# An antibody Fv against a DUF3263 protein, substitution by substitution

Our target was a DUF3263 domain-containing protein from Nocardiaceae. The site in question combined helices and loops, with charged and aromatic side chains side by side.

Here is the target sequence: MTPNERSILEFAERWHRFDGGDEYILPTFGITPAVFYQRVLRLLIVGNSNGMDMPTCELLRQLCYRKLALLRPERTPINGALKLPASPPECA

And here is the starting antibody Fv: VH: QITLKESGPTLVKPTQTLTLTCTFSGFSLSTGPLAISWIRQPPGKALEWLASIFAKGKTFYNPSLKSRLTVTKDTSKNQVVLTMTNMDPVDTATYYCARLNPYAFDYWGQGTLVTVSS VL: DIQMTQSPSSLSTSVGDRVTITCRASQDVRYWLAWYQQKPGKAPKLLIYDASTLQSGVASRFSGSGSGTDFTFTISSLQPEDVATYFCQQDYDLPLTFGQGTKLEIK

Folding the sequences together gives this model.
């Protein structure tokens, strides 16, 4: 896990109790909340990085699903991170 | 120098609405992921978190008291206002405002004792 | 709500002694636990966050350990100025909750 990926995951862990901390995502990472939650979900699927316990991992998965459902990420024509980046490796 | 100070009435009657103001200086809510929070302590008892408000106004309340609490902010004055309705003698406590960073409550006001009595 | 239970409720010991206070959470809070010191008539002062990280400006005789549900706060060598009540606080989920405190006195 890269330092940037660790920072994204730690932010998600720290902010879950305050509904994700969406207003601080863009200032902190330079990405939209939609891109942020897509990246968090990908990191959780690849494995339990940073020794995260299963209850916390499940809380973050549920947060990501809820946030991404609210964003309705379908065929949005806008330039930007409306989907996950180019096909990441599948979970091992 | 980071400071927070609570102001408002020290005595209220049952059923009245309490309004407290937290005036803070030495930092801005907009410079980081910080919240101003209200926490109370009944005499001889544990601290109780009441609410936290973030820079853009997003506010979180203790669910047990949510129907009675409103927190607002005035960024231009570095002030946060707590309103608590229908006060009761059991609400007698020292009321603190404190700064919440991502980790903990790192700076606290001196507190103000609010007594609810006929 | 996550209940925080401290033990002991009070403690009387001598200057120079090692002091140990425990805090138990009613469910797993990982390492998101803080310790505060509160002297009579004063606001709490943050000593430790994330279970074991010492707040800037806090004396090194204070330390914390633990994760999950069981946490320990230690003063390695008690000083006269350490007379206070000590509280733990979980930062894992809302409402944020505090232990009922441990009153520390000197014999």
């Amino acid at each position: 896990m890269t330092p940037n990926e660790r920072s994204i995951l730690e932010f998600a862990e720290r902010w879950h109790r305050f509904d994700g901390g969406d207003e601080y995502i863009l200032p902190t990472f330079g990405i939209t909340p939609a891109v942020f939650y897509q990246r968090v979900l990908r990191l959780l699927i690849v494995g339990n990085s940073n020794g995260m316990d299963m209850p916390t991992c499940e809380l973050l998965r549920q947060l990501c699903y809820r946030k991404l459902a609210l964003l309705r990420p379908e065929r949005t024509p806008i330039n930007g991170a409306l989907k996950l980046p180019a096909s990441p490796p599948e979970c091992a | 120098q980071i400071t927070l100070k609570e102001s408002g009435p020290t005595l209220v009657k049952p059923t009245q609405t309490l309004t407290l103001t937290c005036t803070f200086s030495g930092f801005s809510l907009s410079t980081g992921p910080l919240a101003i929070s209200w926490i109370r302590q009944p005499p001889g008892k544990a601290l109780e978190w009441l609410a936290s408000i973030f820079a853009k106004g997003k506010t979180f309340y203790n669910p047990s008291l949510k129907s009675r609490l409103t927190v607002t902010k005035d960024t231009s004055k570095n002030q946060v206002v707590l309103t608590m309705t229908n006060m009761d003698p059991v609400d007698t406590a020292t009321y603190y405002c404190a700064r919440l960073n991502p980790y903990a409550f790192d700076y606290w006001g001196q507190g103000t004792l609010v007594t609810v009595s006929s | 709500d996550i209940q925080m239970t401290q033990s002991p409720s009070s403690l009387s010991t001598s200057v120079g002694d090692r002091v140990t206070i425990t805090c138990r959470a009613s469910q797993d809070v990982r390492y998101w636990l803080a310790w505060y010191q509160q002297k009579p008539g004063k606001a709490p002062k943050l000593l430790i966050y994330d279970a074991s990280t010492l707040q800037s400006g806090v004396a090194s005789r204070f330390s914390g350990s633990g994760s999950g549900t069981d946490f320990t706060f230690t003063i390695s060598s008690l000083q006269p100025e350490d007379v206070a009540t000590y509280f733990c606080q979980q930062d894992y989920d809302l409402p944020l909750t505090f232990g009922q405190g441990t009153k520390l006195e000197i014999k």

Numbering runs sequentially along each chain, and antibody residues are labelled heavy or light. On the target, the site included the stretch from Glu13 to Asp19, along with Glu23, Tyr24, Met52, Asp53, Thr56, Leu59 and Lys67. Every structure, and every gain, loss or tie, was estimated by computation rather than measured. Each variant was compared with the parent sequence, meaning the best design up to that point.

## 1. Light positions 50 and 94

We began with light aspartate 50 to threonine and light leucine 94 to phenylalanine, and computed binding went down sharply. In the parent sequence, light Asp50 formed a salt bridge with target Arg14, while light Leu94 rested against target Arg17 and Phe18. The variant could not be placed reliably on the target. Losing the charge, adding a bulky ring, or both could have been responsible.

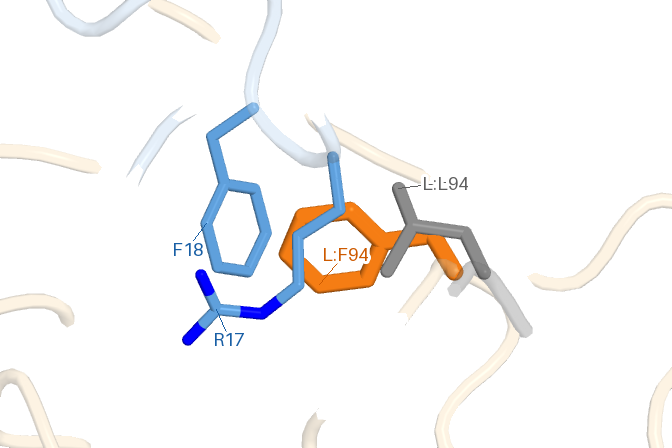
Light leucine 94 to phenylalanine is overlaid on the parent pose, with the old side chain gray, the new one orange, and target Arg17 and Phe18 blue. Dashes in these pictures mark polar contacts in a single prediction; the text follows the consensus of the predictions, so the two can differ.

## 2. Light positions 94 and 96

With light leucine 94 to methionine and light leucine 96 to tyrosine, predicted affinity was far lower. Light Leu96 had only grazed target Arg17, which light Leu94 also contacted. Again, no dependable binding geometry emerged. Perhaps the longer side chains crowded this corner, although their effects could not be separated.

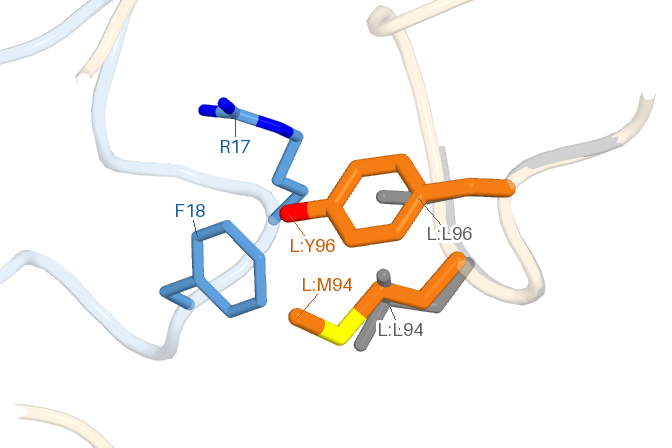
Light leucine 94 to methionine and leucine 96 to tyrosine are overlaid on the parent pose beside target Arg17 and Phe18.

## 3. Light position 94

On its own, light leucine 94 to tryptophan was predicted to be severely damaging. Here a single substitution was enough to leave the docking uncertain. A reasonable inference was that the space beside target Arg17 and Phe18 suited leucine but could not take a large, rigid ring system.

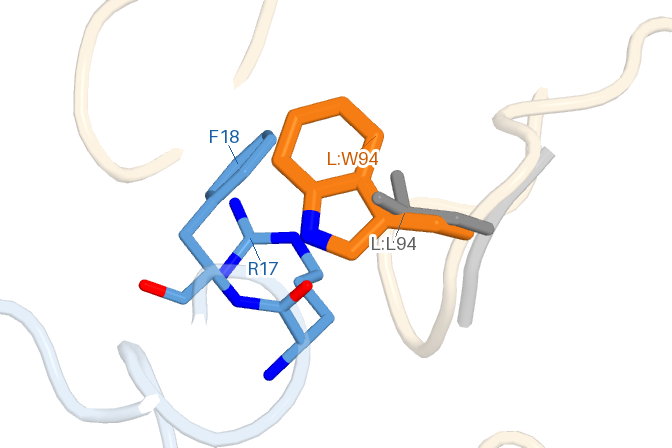
Light leucine 94 to tryptophan is superimposed on the parent pose near target Arg17 and Phe18.

## 4. Light positions 92 and 94

Next came light tyrosine 92 to alanine with light leucine 94 to valine, and the modelled interaction got weaker. Light Tyr92 had lain against target His16 and Leu59, with a backbone hydrogen bond to His16 and a hydrogen bond to Thr56. Alanine merely brushed target His16 and Arg17. Valine preserved leucine's contacts, and heavy Pro102 gained contact with target Trp15, so suspicion fell on the missing tyrosine, though this pair could not prove it.

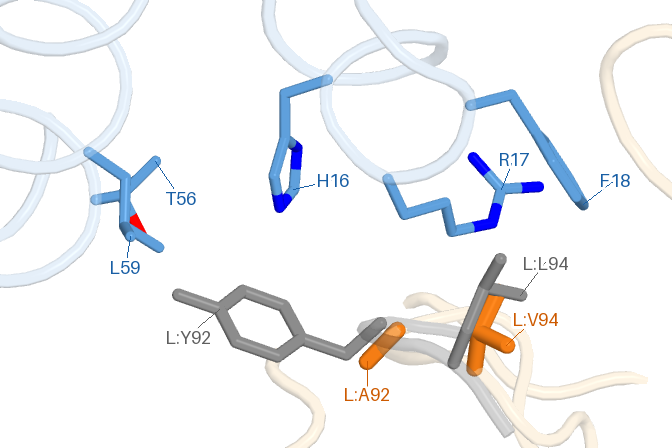
Light tyrosine 92 to alanine and leucine 94 to valine appear with target His16, Arg17, Phe18, Thr56 and Leu59.

## 5. Heavy position 54

The variant carrying heavy phenylalanine 54 to isoleucine was predicted to bind much more weakly. This CDR-H2 ring had nestled among target Trp15, Phe18 and Tyr24. With isoleucine, the complex had no trustworthy arrangement. Isoleucine is also hydrophobic, but it branches close to the backbone, and that shape may have fitted the aromatic cluster poorly.

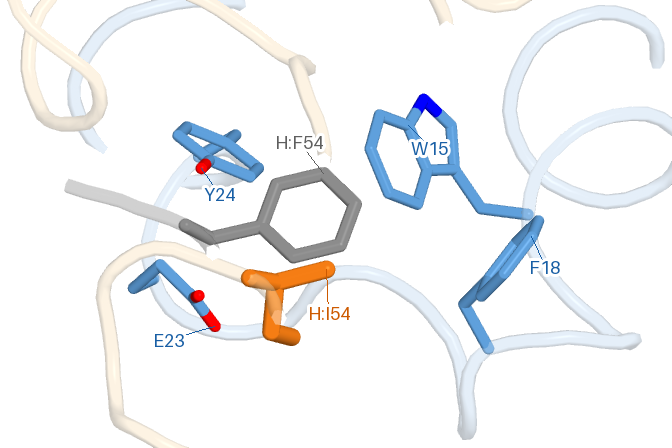
Heavy phenylalanine 54 to isoleucine is shown among target Trp15, Phe18, Glu23 and Tyr24.

## 6. Light positions 30 and 50

After light arginine 30 to tyrosine and light aspartate 50 to glutamate, computed binding went down. Light Arg30, in CDR-L1, had formed a salt bridge with target Glu13 and touched Asp53 and Thr56. Tyrosine removed its positive charge, while glutamate lengthened the acidic partner of target Arg14. Either might have mattered, but the new contacts were too uncertain to read. The starting design was still the parent sequence.

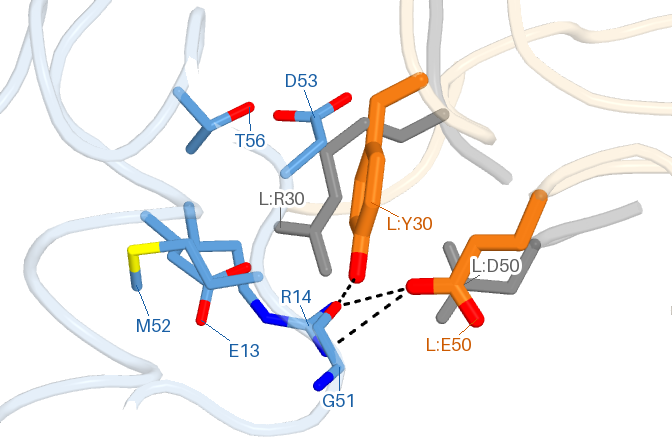
Light arginine 30 to tyrosine and aspartate 50 to glutamate are drawn with target Glu13, Arg14, Asp53 and Thr56.

## 7. Light position 91

Light aspartate 91 to asparagine was predicted to be advantageous. This CDR-L3 residue kept its backbone hydrogen bond to target Arg17 and exchanged a salt bridge with that arginine for a neutral hydrogen bond. Meanwhile, light Arg30 lost its packing against target Asp53 and Thr56. Those contacts did not explain the gain, though an amide generally costs less to withdraw from water than a charged group. This variant became the parent sequence.

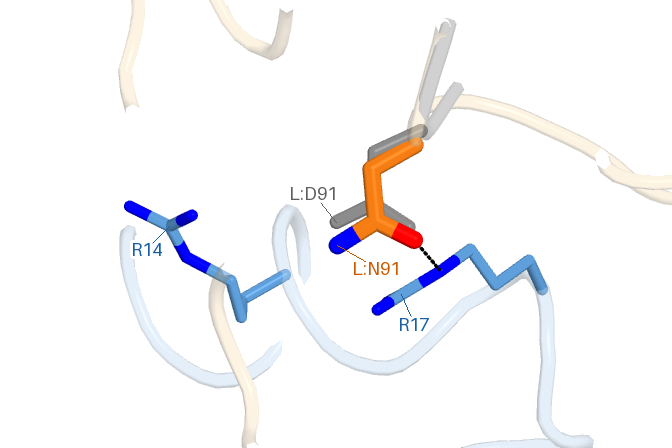
Light aspartate 91 to asparagine is shown beside target Arg14 and Arg17.

## 8. Light position 32

With light tryptophan 32 to phenylalanine, predicted affinity was higher. The smaller CDR-L1 ring still met target Glu13 and Arg14 but gave up His16. Heavy Pro102, in CDR-H3, traded packing against target Arg14 for a backbone hydrogen bond to it. Trimming the ring may have let the loops settle more comfortably, and the substitution was carried forward.

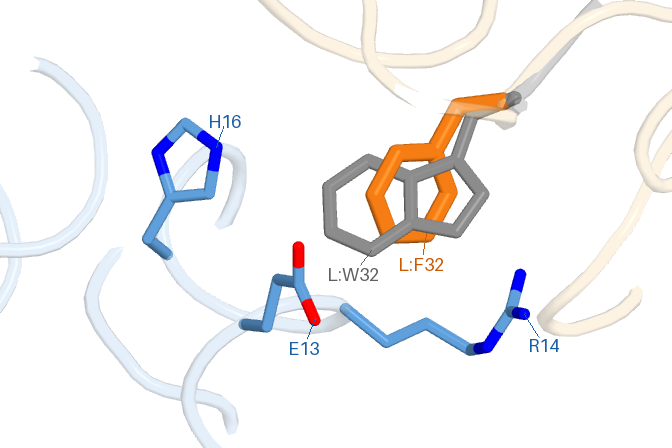
Light tryptophan 32 to phenylalanine appears with target Glu13, Arg14 and His16.

## 9. Heavy position 54

Heavy phenylalanine 54 to leucine left computed binding about the same. Leucine held on to target Phe18 and Tyr24 but lost Trp15. Heavy Leu34 and Ala55 gained backbone hydrogen bonds to target Tyr24 and Glu23, respectively, and heavy Ser52 reached target Phe18. Against that, heavy Pro102 lost its hydrogen bonds to target Arg14 and Arg17 and its contact with Trp15.

Gains and losses apparently balanced. Set beside isoleucine, leucine suggested that shape mattered more here than aromaticity. The parent sequence kept phenylalanine.

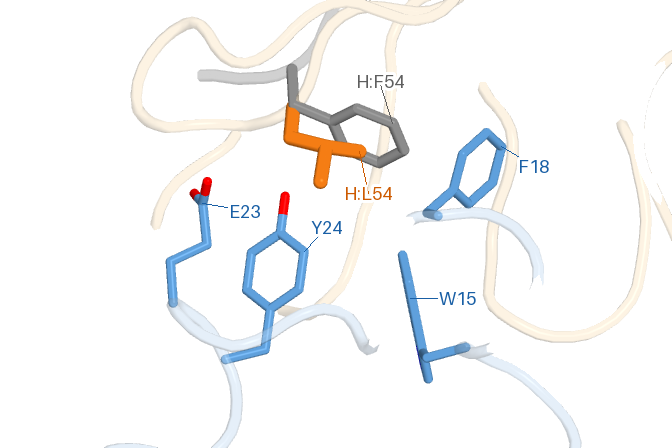
Heavy phenylalanine 54 to leucine is drawn among target Trp15, Phe18, Glu23 and Tyr24.

## 10. Light position 50

Light aspartate 50 to isoleucine made the modelled interaction much weaker. The salt bridge from CDR-L2 to target Arg14 disappeared, and isoleucine found no lasting partner. Heavy Pro102 also reverted from hydrogen bonding to packing against that arginine, and light Arg30 lost a salt bridge with target Asp53. This single substitution pointed to the aspartate as an anchor, probably through charge pairing, and the aspartate stayed.

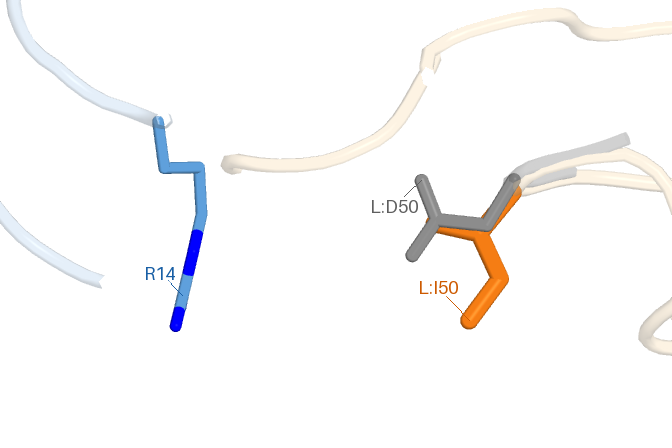
Light aspartate 50 to isoleucine is shown with target Arg14.

## 11. Light positions 31 and 93

Combining light tyrosine 31 to lysine with light aspartate 93 to tyrosine gave a variant predicted to bind more tightly. Where light Asp93 had contacted target His16, tyrosine reached Leu59 as well. Light Tyr92 moved its hydrogen bond from target Thr56 to Glu13 and leaned against that glutamate, while light Arg30 regained packing against target Thr56.

Light Tyr31 had only skimmed target Glu13 and Arg14, and lysine put a positive charge near that arginine, which would ordinarily be unfavorable. The added ring thus offered the easier explanation, but neither substitution was tested alone. Both entered the parent sequence.

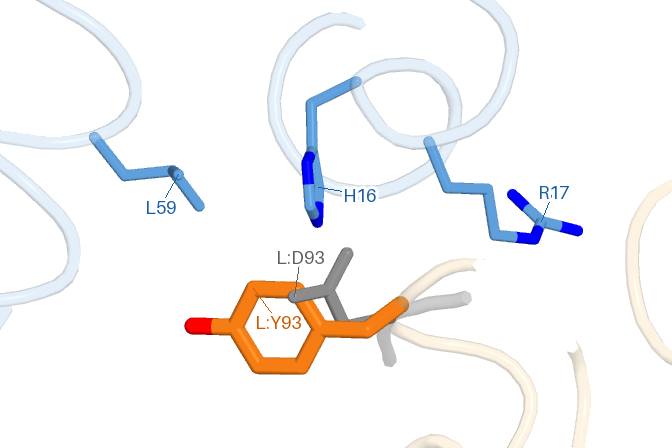
Light aspartate 93 to tyrosine appears beside target His16, Arg17 and Leu59.

## 12. Light positions 92 and 93

Light tyrosine 92 to tryptophan, paired with light tyrosine 93 to lysine, was predicted to be tolerated, with no clear gain. Tryptophan kept the contacts with target Glu13 and His16, apart from the hydrogen bond to Glu13, and added Thr56. Lysine made only glancing contact with target His16, Arg17 and Leu59. The larger ring may have offset its neighbor's lost packing. Neither substitution was kept.

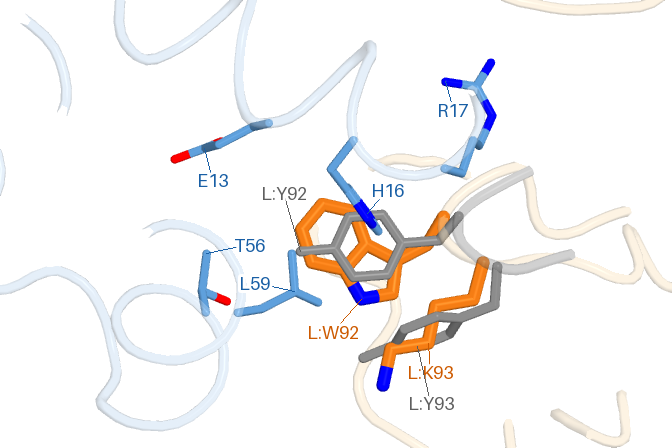
Light tyrosine 92 to tryptophan and tyrosine 93 to lysine are shown with target Glu13, His16, Arg17, Thr56 and Leu59.

## 13. Light positions 28 and 92

When light aspartate 28 to glycine accompanied light tyrosine 92 to tryptophan, predicted affinity was essentially unchanged. Glycine removed a negative charge near target Asp53 and made no persistent contact itself. Tryptophan behaved as before, and heavy Pro102 exchanged its hydrogen bond to target Arg14 for packing. Any relief of repulsion brought no net benefit in this pairing, so the parent sequence stood.

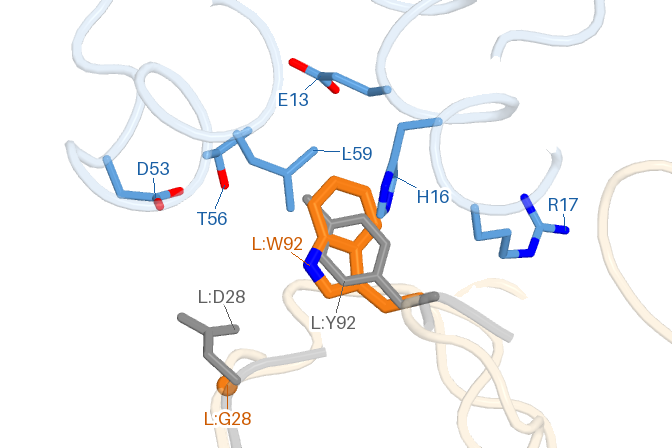
Light aspartate 28 to glycine and tyrosine 92 to tryptophan are drawn with target Glu13, His16, Asp53 and Thr56.

## 14. Heavy position 102 and light position 94

For heavy proline 102 to leucine with light leucine 94 to serine, computed binding went down. Heavy Leu102 touched target Arg14 and Trp15 and kept the backbone hydrogen bond to Arg17, but lacked the one to Arg14. Light Ser94 lost target Phe18 and scarcely reached Arg17. Either loss could have contributed, and although light Tyr92 regained its hydrogen bond to target Thr56, the variant was set aside.

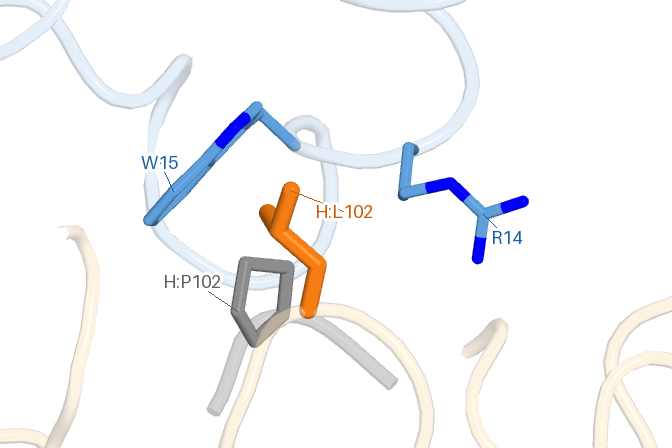
Heavy proline 102 to leucine is shown near target Arg14 and Trp15.

## 15. Light position 92

Light tyrosine 92 to alanine, this time alone, was predicted to be damaging. The packing and hydrogen bonds with target Glu13 and His16 vanished, leaving only a faint contact with Arg17. Since the variants with tryptophan here had held their ground, this position seemed to favor a large aromatic side chain. Tyrosine remained.

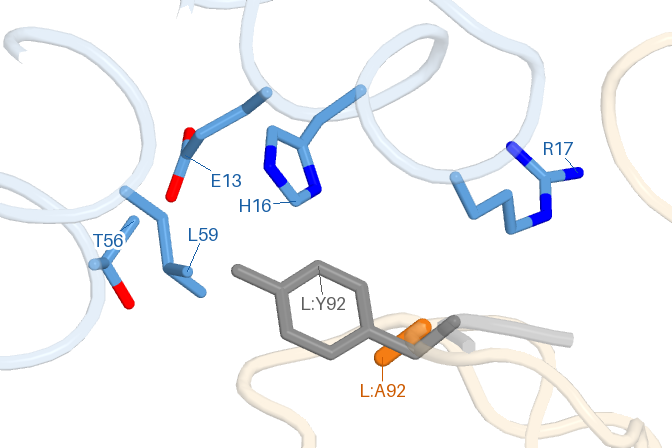
Light tyrosine 92 to alanine appears with target Glu13, His16, Arg17, Thr56 and Leu59.

## What the predictions favored

The best design was variant 11, with a confidently modelled interface and a predicted affinity far higher than at the start. Its substitutions were all in the light chain: tyrosine 31 to lysine, tryptophan 32 to phenylalanine, aspartate 91 to asparagine and aspartate 93 to tyrosine.

Here is its sequence: VH: QITLKESGPTLVKPTQTLTLTCTFSGFSLSTGPLAISWIRQPPGKALEWLASIFAKGKTFYNPSLKSRLTVTKDTSKNQVVLTMTNMDPVDTATYYCARLNPYAFDYWGQGTLVTVSS VL: DIQMTQSPSSLSTSVGDRVTITCRASQDVRKFLAWYQQKPGKAPKLLIYDASTLQSGVASRFSGSGSGTDFTFTISSLQPEDVATYFCQQNYYLPLTFGQGTKLEIK

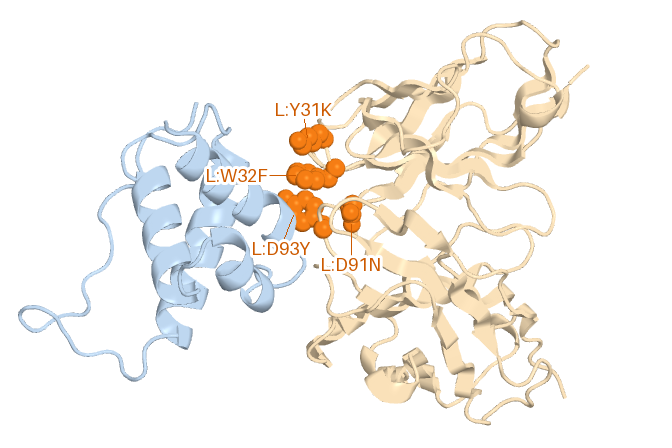
The whole final complex shows the target in pale blue, the antibody in pale orange, and side chains that differ from the start as orange spheres.

So what did this target want? Its arginines called for different partners: the predictions favored aspartate at light 50 for target Arg14, but neutral asparagine at light 91 for target Arg17. Around target Glu13, His16 and Leu59, they favored rings, with phenylalanine at light 32, a large aromatic at light 92 and, less certainly, tyrosine at light 93.

Around target Phe18, they favored well-fitting hydrophobic side chains: phenylalanine or leucine at heavy 54, and leucine at light 94. Light Arg30 and heavy Pro102 also looked worth keeping, though neither was changed alone. The things to avoid, by these predictions, were isoleucine at heavy 54, a bulky ring at light 94, alanine at light 92, and losing the negative charge at light 50.